# Tuning a minibinder against a PRC-barrel protein

The target is a PRC-barrel domain-containing protein from Sphingomonadaceae, possibly a single domain of it.

Target sequence: MTDIVSEYRHDLIASDRVEGTVVYNRQGDKLGKISHFMVDKRSGQVRYALLSFGGFLGMGHVHYPLPWSMLAYDTDKGGYVIELAREVLEQAPHYLDEDRPAFDDAYGRNVYQYYGLIYPW

Starting minibinder, 86 residues: SRKSPRELRQIRAMARALGKVMEAMEDDGDVVELSPREAFDFLSLLESQGGKSGPEAMAAFAREYPDLVQEFVREFAEEEAAAARQ

Predicted starting complex, target first:
Amino acid sequence: MTDIVSEYRHDLIASDRVEGTVVYNRQGDKLGKISHFMVDKRSGQVRYALLSFGGFLGMGHVHYPLPWSMLAYDTDKGGYVIELAREVLEQAPHYLDEDRPAFDDAYGRNVYQYYGLIYPW
Amino acid sequence: SRKSPRELRQIRAMARALGKVMEAMEDDGDVVELSPREAFDFLSLLESQGGKSGPEAMAAFAREYPDLVQEFVREFAEEEAAAARQ
Repeated sequence: MTDIVSEYRHDLIASDRVEGTVVYNRQGDKLGKISHFMVDKRSGQVRYALLSFGGFLGMGHVHYPLPWSMLAYDTDKGGYVIELAREVLEQAPHYLDEDRPAFDDAYGRNVYQYYGLIYPW
Repeated sequence: SRKSPRELRQIRAMARALGKVMEAMEDDGDVVELSPREAFDFLSLLESQGGKSGPEAMAAFAREYPDLVQEFVREFAEEEAAAARQ
């Protein structure tokens, strides 16, 4: 029997091999990179992966919080795969460095609902 | 038993990640923003403590490596204070 406890962390363990981990869609197109994870302080569960863009013209980054459950690590690609249409991402909740949200439960429910997911915290 | 240099580097990495989480606990938020490496090291710490709750695992590790964890807590607190002065 495989050790099931170790498997619940499988995707995050693999992510430490690729600093600024790349995210692909199912067609293999590069969507961007994860800059950070938003981690529950008590359980260590990942609530969001932050897909980040920018740094142009002296401007800061734009961050798109992605529910962690949408991402699956693909060892062959060396990055995460997500089923996400560009149009869905373009309209998704996001923030600039200077407008960072509190990441409270209201914000989290809004992000998860946008992607059609149940907010489990 | 004696720990290898690799094991000591991992312990230091876990202590650093814990120091960052502990410093962040002084605010009201439920989450901490971690780099991919920091997130891996924090989760590795929690797993290393076996069936303990998150708070119990953090406390047990901090009790085992108190000077190291406090070194990083102070380091992150100083980094946050310096950033606030900008």

The site centers on a target strand, S35 to D40, and the following loop, K41 to G44. A short binder strand pairs with the target strand, and binder helices pack alongside. Below, target residues are labelled as such, and all others are the binder's. All structures and outcomes are computed predictions, untested by experiment.

## The helices and the paired strand

The first variant is A24→D, in helix 1, where alanine hydrogen-bonds to target K41 through its backbone. Predicted affinity improves. Aspartate keeps that bond, rests against the lysine and forms a salt bridge with it, so charge pairing likely explains the gain. D24 joins the baseline, the best design so far, on which each new variant is built.

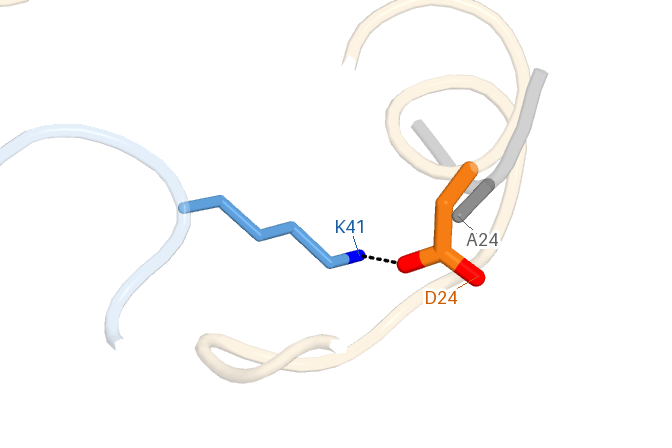
A24→D beside target K41, with the old side chain gray, the new one orange and the target blue. Only one of the repeated predictions is pictured each time, with dashes for its possible hydrogen bonds; the discussion ignores those that don't recur across predictions.

E47→I/G51→Y replaces a helix 2 glutamate salt-bridged to target R9 and a loop glycine that grazes target T2. The pair compromises predicted affinity. I47 lies against target V5 and R9, while Y51 finds no lasting partner. Either the lost salt bridge or the loss of glycine's flexibility could be responsible.

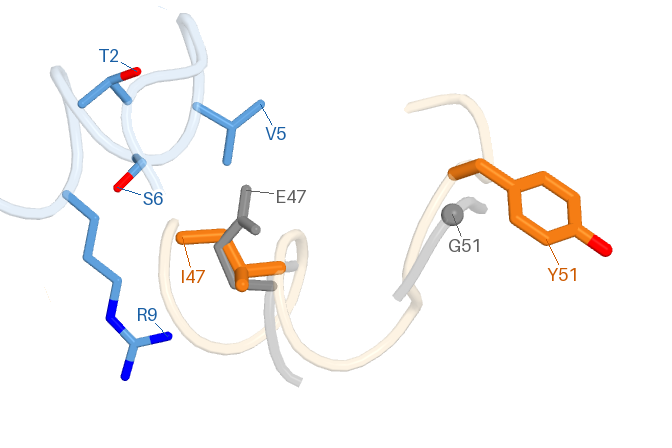
E47→I/G51→Y with target T2, V5, S6 and R9.

V32→D/F42→W changes a strand valine lying against target V39 and K41, and a helix 2 phenylalanine touching target V39 and G44. Expected affinity is far lower, and the binder cannot be placed reliably. A charge in a nonpolar contact, an oversized ring, or both may disrupt the fit.

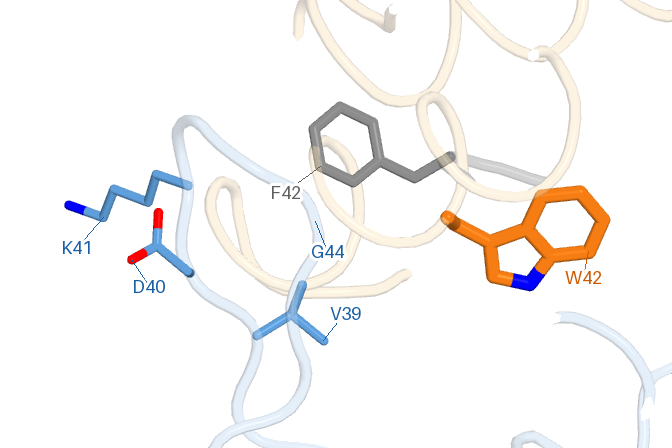
F42→W laid onto the baseline pose, near target V39 and G44.

In D27→Q/V31→T, the loop aspartate bonds to target K41 through its backbone, and the strand valine touches target M38, V39, R47 and F103. Modelled affinity improves, and both mutations are kept. Q27 preserves the backbone bond, T31 loses touch with target F103, and L43 gains target Y8. These contacts do not clearly explain the gain, though removing a charge from an acidic binder loop might help.

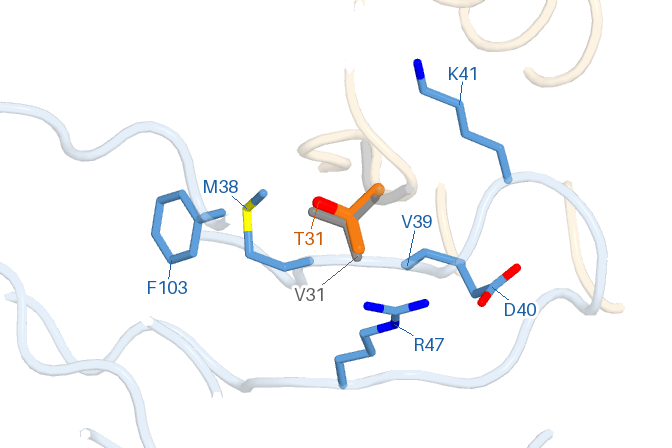
V31→T among target M38, V39, R47 and F103.

D28→P/F42→L alters a loop residue that only brushes target K41, along with the phenylalanine over target V39 and G44. The mutations boost predicted affinity and enter the baseline. P28 remains marginal to the interface, and L42 retains only target G44. Elsewhere, E33 gains a hydrogen bond to target H36, L46 reaches target G44 and P55 meets target S43, while the salt bridge from R37 to target D16 and some packing disappear. Proline may stiffen the loop, or the smaller leucine may let the helices settle closer.

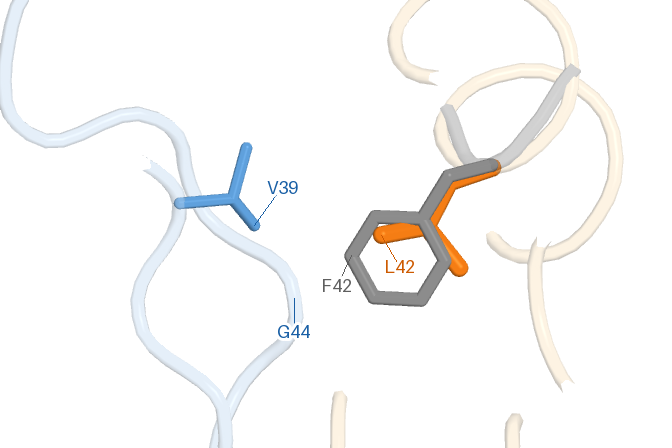
F42→L near target V39 and G44, with the old binder laid onto the new pose.

Q27→S/T31→E replaces the glutamine whose backbone bonds to target K41 and the threonine now against target V39 and R47. Computed affinity is much lower, with no dependable binding arrangement. Glutamate may be too long or too charged for this strand position, although serine could contribute.

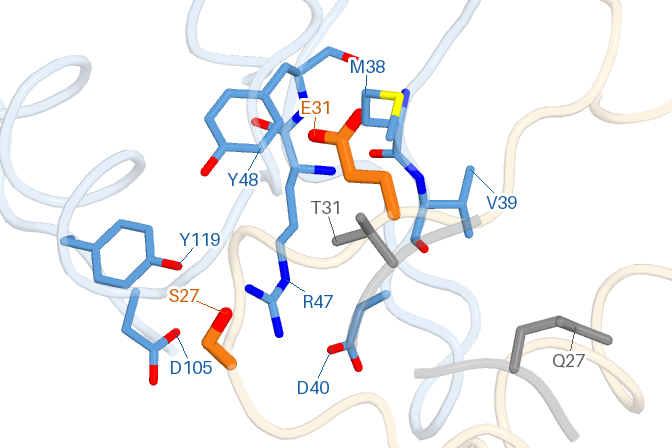
Q27→S/T31→E laid onto the baseline pose, near target V39, D40, R47 and D105.

V32→Y changes only the valine that pairs backbones with target V39 and touches target K41. Predicted affinity is sharply reduced. Tyrosine keeps those contacts, but the binder shifts, and target K41 loses both its salt bridge with D24 and its contact with V21. The position seems to need a compact nonpolar side chain, which also fits the aspartate result.

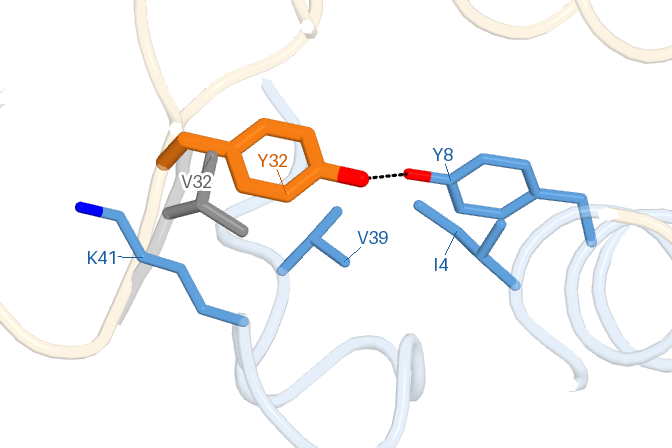
V32→Y with target I4, Y8, V39 and K41.

## Around the target loop

Q27→Y/L42→W mutates the glutamine at target K41 and the leucine resting on target G44. The pair severely compromises modelled affinity. Y27 keeps the backbone bond, while W42 adds contact with target V39 and a hydrogen bond to the backbone of target G44. However, V21 leaves target K41, and P55 and M58 leave target S43. A bulky residue may gain contacts of its own while propping its neighbors away.

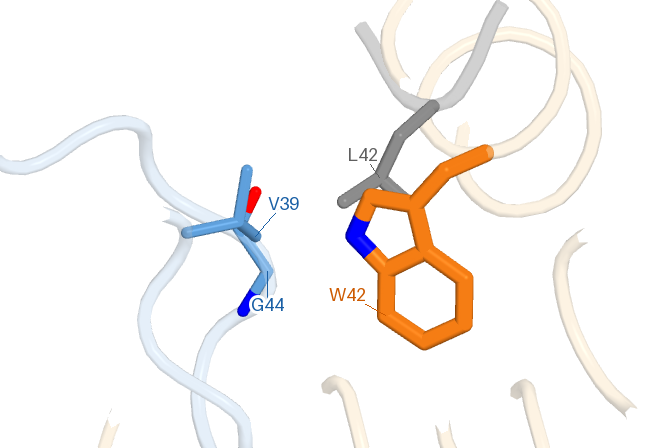
L42→W beside target V39 and G44.

In M25→W/F40→E, the helix 1 methionine leans on target K41, while the helix 2 phenylalanine has no stable contact in this baseline. Expected affinity is far lower. Yet W25 adds a hydrogen bond to the backbone of target K41, and E40 meets target R9, L12 and I13. The contacts do not explain this loss.

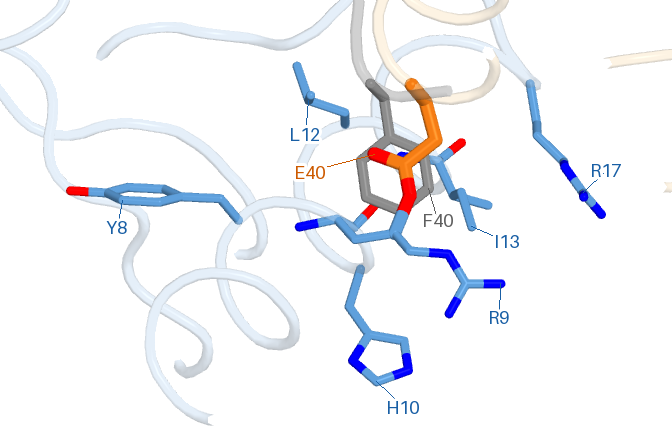
F40→E near target R9, L12 and I13.

V21→Q replaces another helix 1 residue that sits against target K41. Predicted affinity drops steeply, and no reliable pose emerges. Valine probably supports the hydrocarbon stem of the lysine in a space unsuited to a longer, polar side chain.

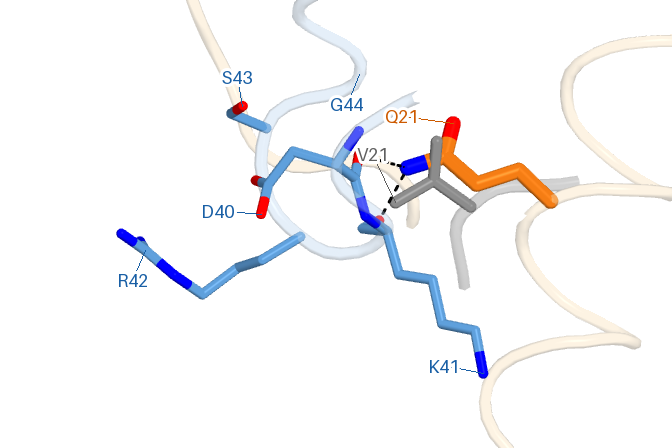
V21→Q beside target D40 through G44.

## The strand and its neighbors

R6→K/E33→N changes a helix 1 arginine with no lasting target contact, and the strand glutamate that hydrogen-bonds to target H36, touches target M38 and pairs with target R100. The mutations greatly weaken predicted binding. N33 still touches target H36 and hydrogen-bonds to target R100, but loses the salt bridge and target M38, while P36 slips off target S35. The shorter reach at position 33 is the likelier cause.

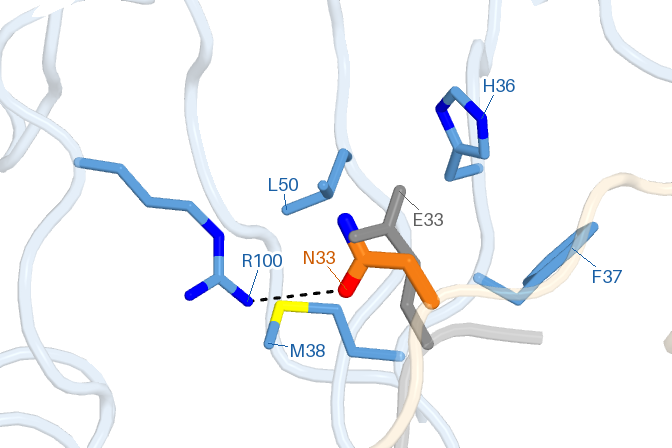
E33→N with target H36, M38 and R100.

T31→V/F40→H restores valine where threonine touches target V39 and R47, and replaces the disengaged phenylalanine. Computed affinity is about the same, so the baseline stands. V31 regains target M38 and F103, and H40 meets target A14. Valine and threonine share a small, branched shape, which may matter more here than polarity.

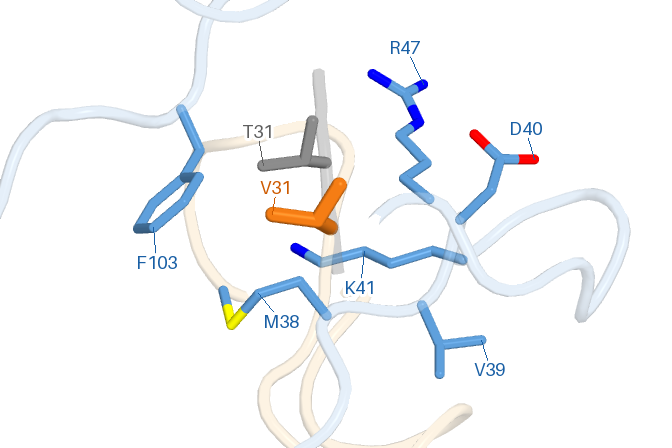
T31→V among target M38, V39, R47 and F103.

E33→I/L46→N removes the glutamate facing target H36, M38 and R100, and a helix 2 leucine on target G44. Modelled affinity is greatly reduced. I33 keeps target H36 and M38 but makes no polar bonds, and N46 merely skims target S43. L42, P55 and M58 also lose contacts with the target loop, so both regions may contribute.

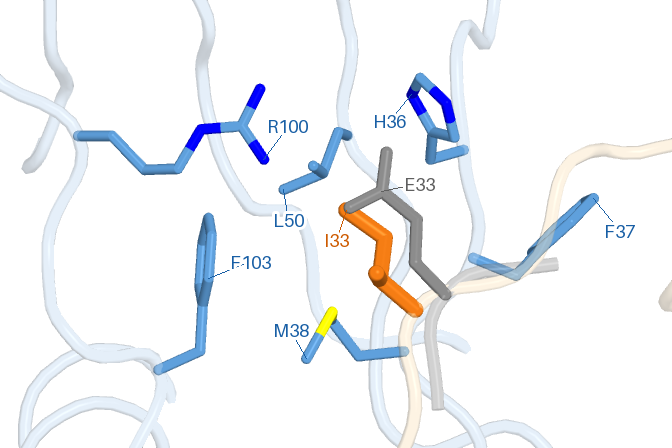
E33→I with target H36, M38 and R100.

T31→E/A39→L changes the threonine at target V39 and R47, and a helix 2 alanine against target F37. The pair badly compromises predicted affinity, leaving the binder's placement uncertain. Glutamate is again a suspect, although leucine could also crowd the target's aromatic ring.

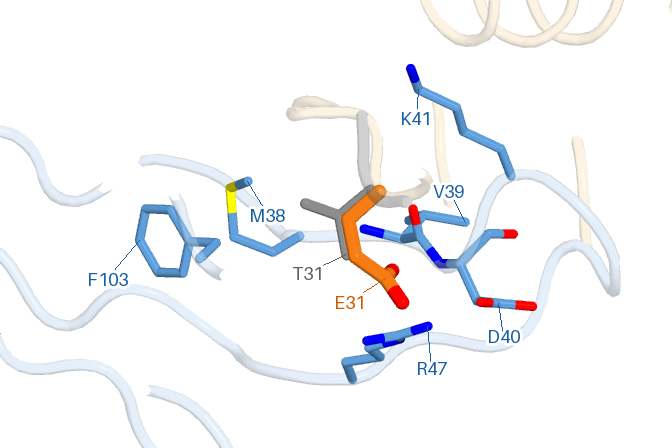
T31→E laid onto the baseline pose, near target V39, D40 and R47.

T31→E/M58→H combines that same threonine mutation with one in helix 3, where methionine spans target R42, S43 and G44. Expected affinity is far lower, again without a trustworthy pose. Glutamate at position 31 has now fared poorly with three different partners, which implicates it without isolating it.

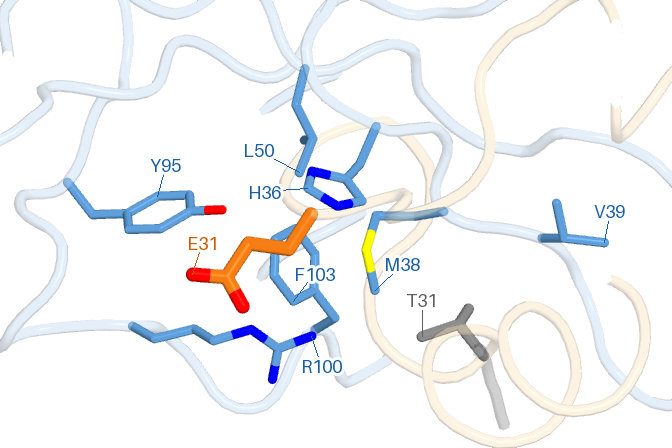
T31→E laid onto the baseline pose, with target M38, V39 and F103.

## The flanking helices and the strand's surroundings

M25→Y/M58→T replaces the methionine on target K41 and the one spanning target R42 to G44. Predicted affinity is reduced. Y25 still touches the lysine, but T58 has no steady partner, L42 leaves target G44 and P55 leaves target S43. Threonine is probably too short to cover this loop.

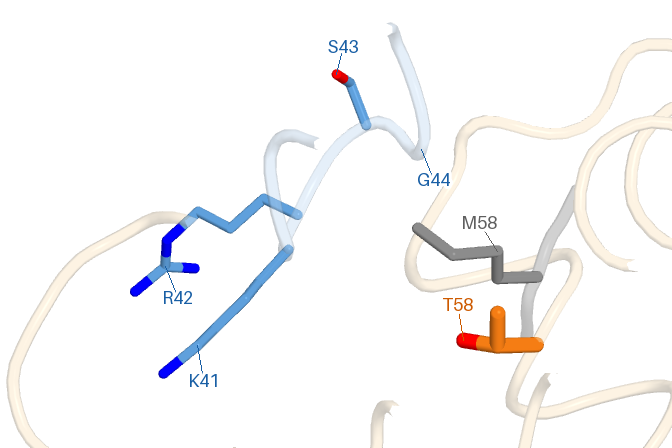
M58→T beside target K41 through G44.

F40→L/F76→D changes phenylalanines in helices 2 and 4, neither in steady contact with the target. The mutations weaken computed binding. L40 reaches target A14 and D76 stays out of contact, so the interface offers no clear reason. Aspartate might disturb the binder's own packing.

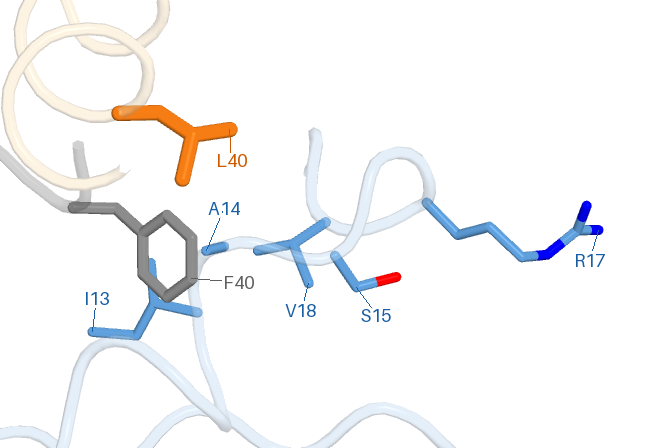
F40→L near target I13, A14 and R17.

D30→H/E33→M replaces a loop aspartate, backbone-bonded to target K41 and close to the like charge of target D105, and the glutamate paired with target R100. Predicted affinity is about the same, and neither mutation is kept. H30 retains the backbone bond and hydrogen-bonds to target D105, while M33 lies along target H36, M38, R100 and F103. Broader packing and relief of repulsion may offset the lost salt bridge.

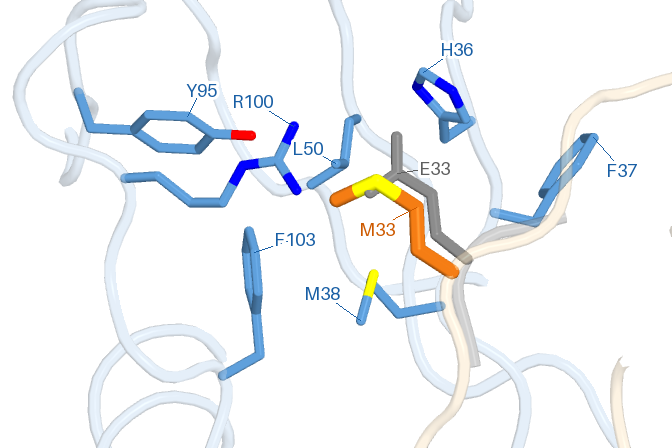
E33→M among target H36, M38, R100 and F103.

## The whole interface

The best design carries A24→D/D27→Q/D28→P/V31→T/F42→L and is predicted to bind far better than the start.

Final sequence: SRKSPRELRQIRAMARALGKVMEDMEQPGDTVELSPREAFDLLSLLESQGGKSGPEAMAAFAREYPDLVQEFVREFAEEEAAAARQ

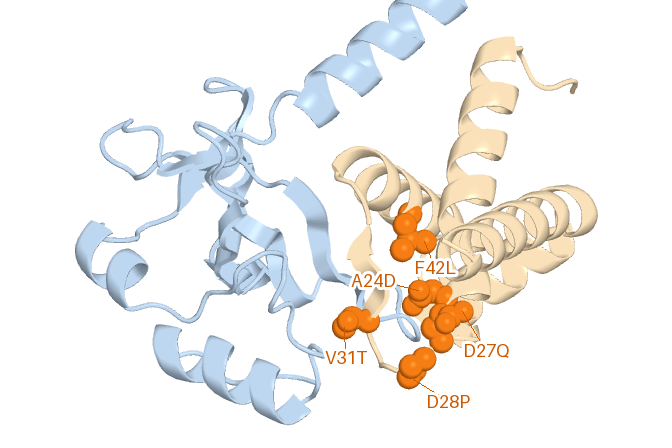
The final complex, with the target pale blue, the binder pale orange and the mutated side chains as orange spheres.

The predictions favor a binder that surrounds target K41. D24 supplies an opposite charge, the only gain traced to a single mutation. V21, M25 and V32 supply nonpolar packing, and the adjoining loop, carrying Q27 and P28, offers backbone hydrogen bonds.

Along the strand, they favor backbone pairing of V32 and L34 with target V39 and F37, a small branched residue at 31 and a compact nonpolar one at 32. Position 33 appears to need length, from glutamate or, alongside H30, methionine. P36 and A39 cover target F37, while the moderately sized nonpolar L42, L46, P55 and M58 cover target R42 to G44.

The predictions argue against glutamine at 21 and tyrosine at 32. Less certainly, because these came in pairs, they disfavor acids at 31 or 32, tryptophan at 42, aromatics at 25, shorter residues at 33, and polar replacements at 46 or 58. Extra contacts count for little when they come at the cost of the modelled grip on the target loop.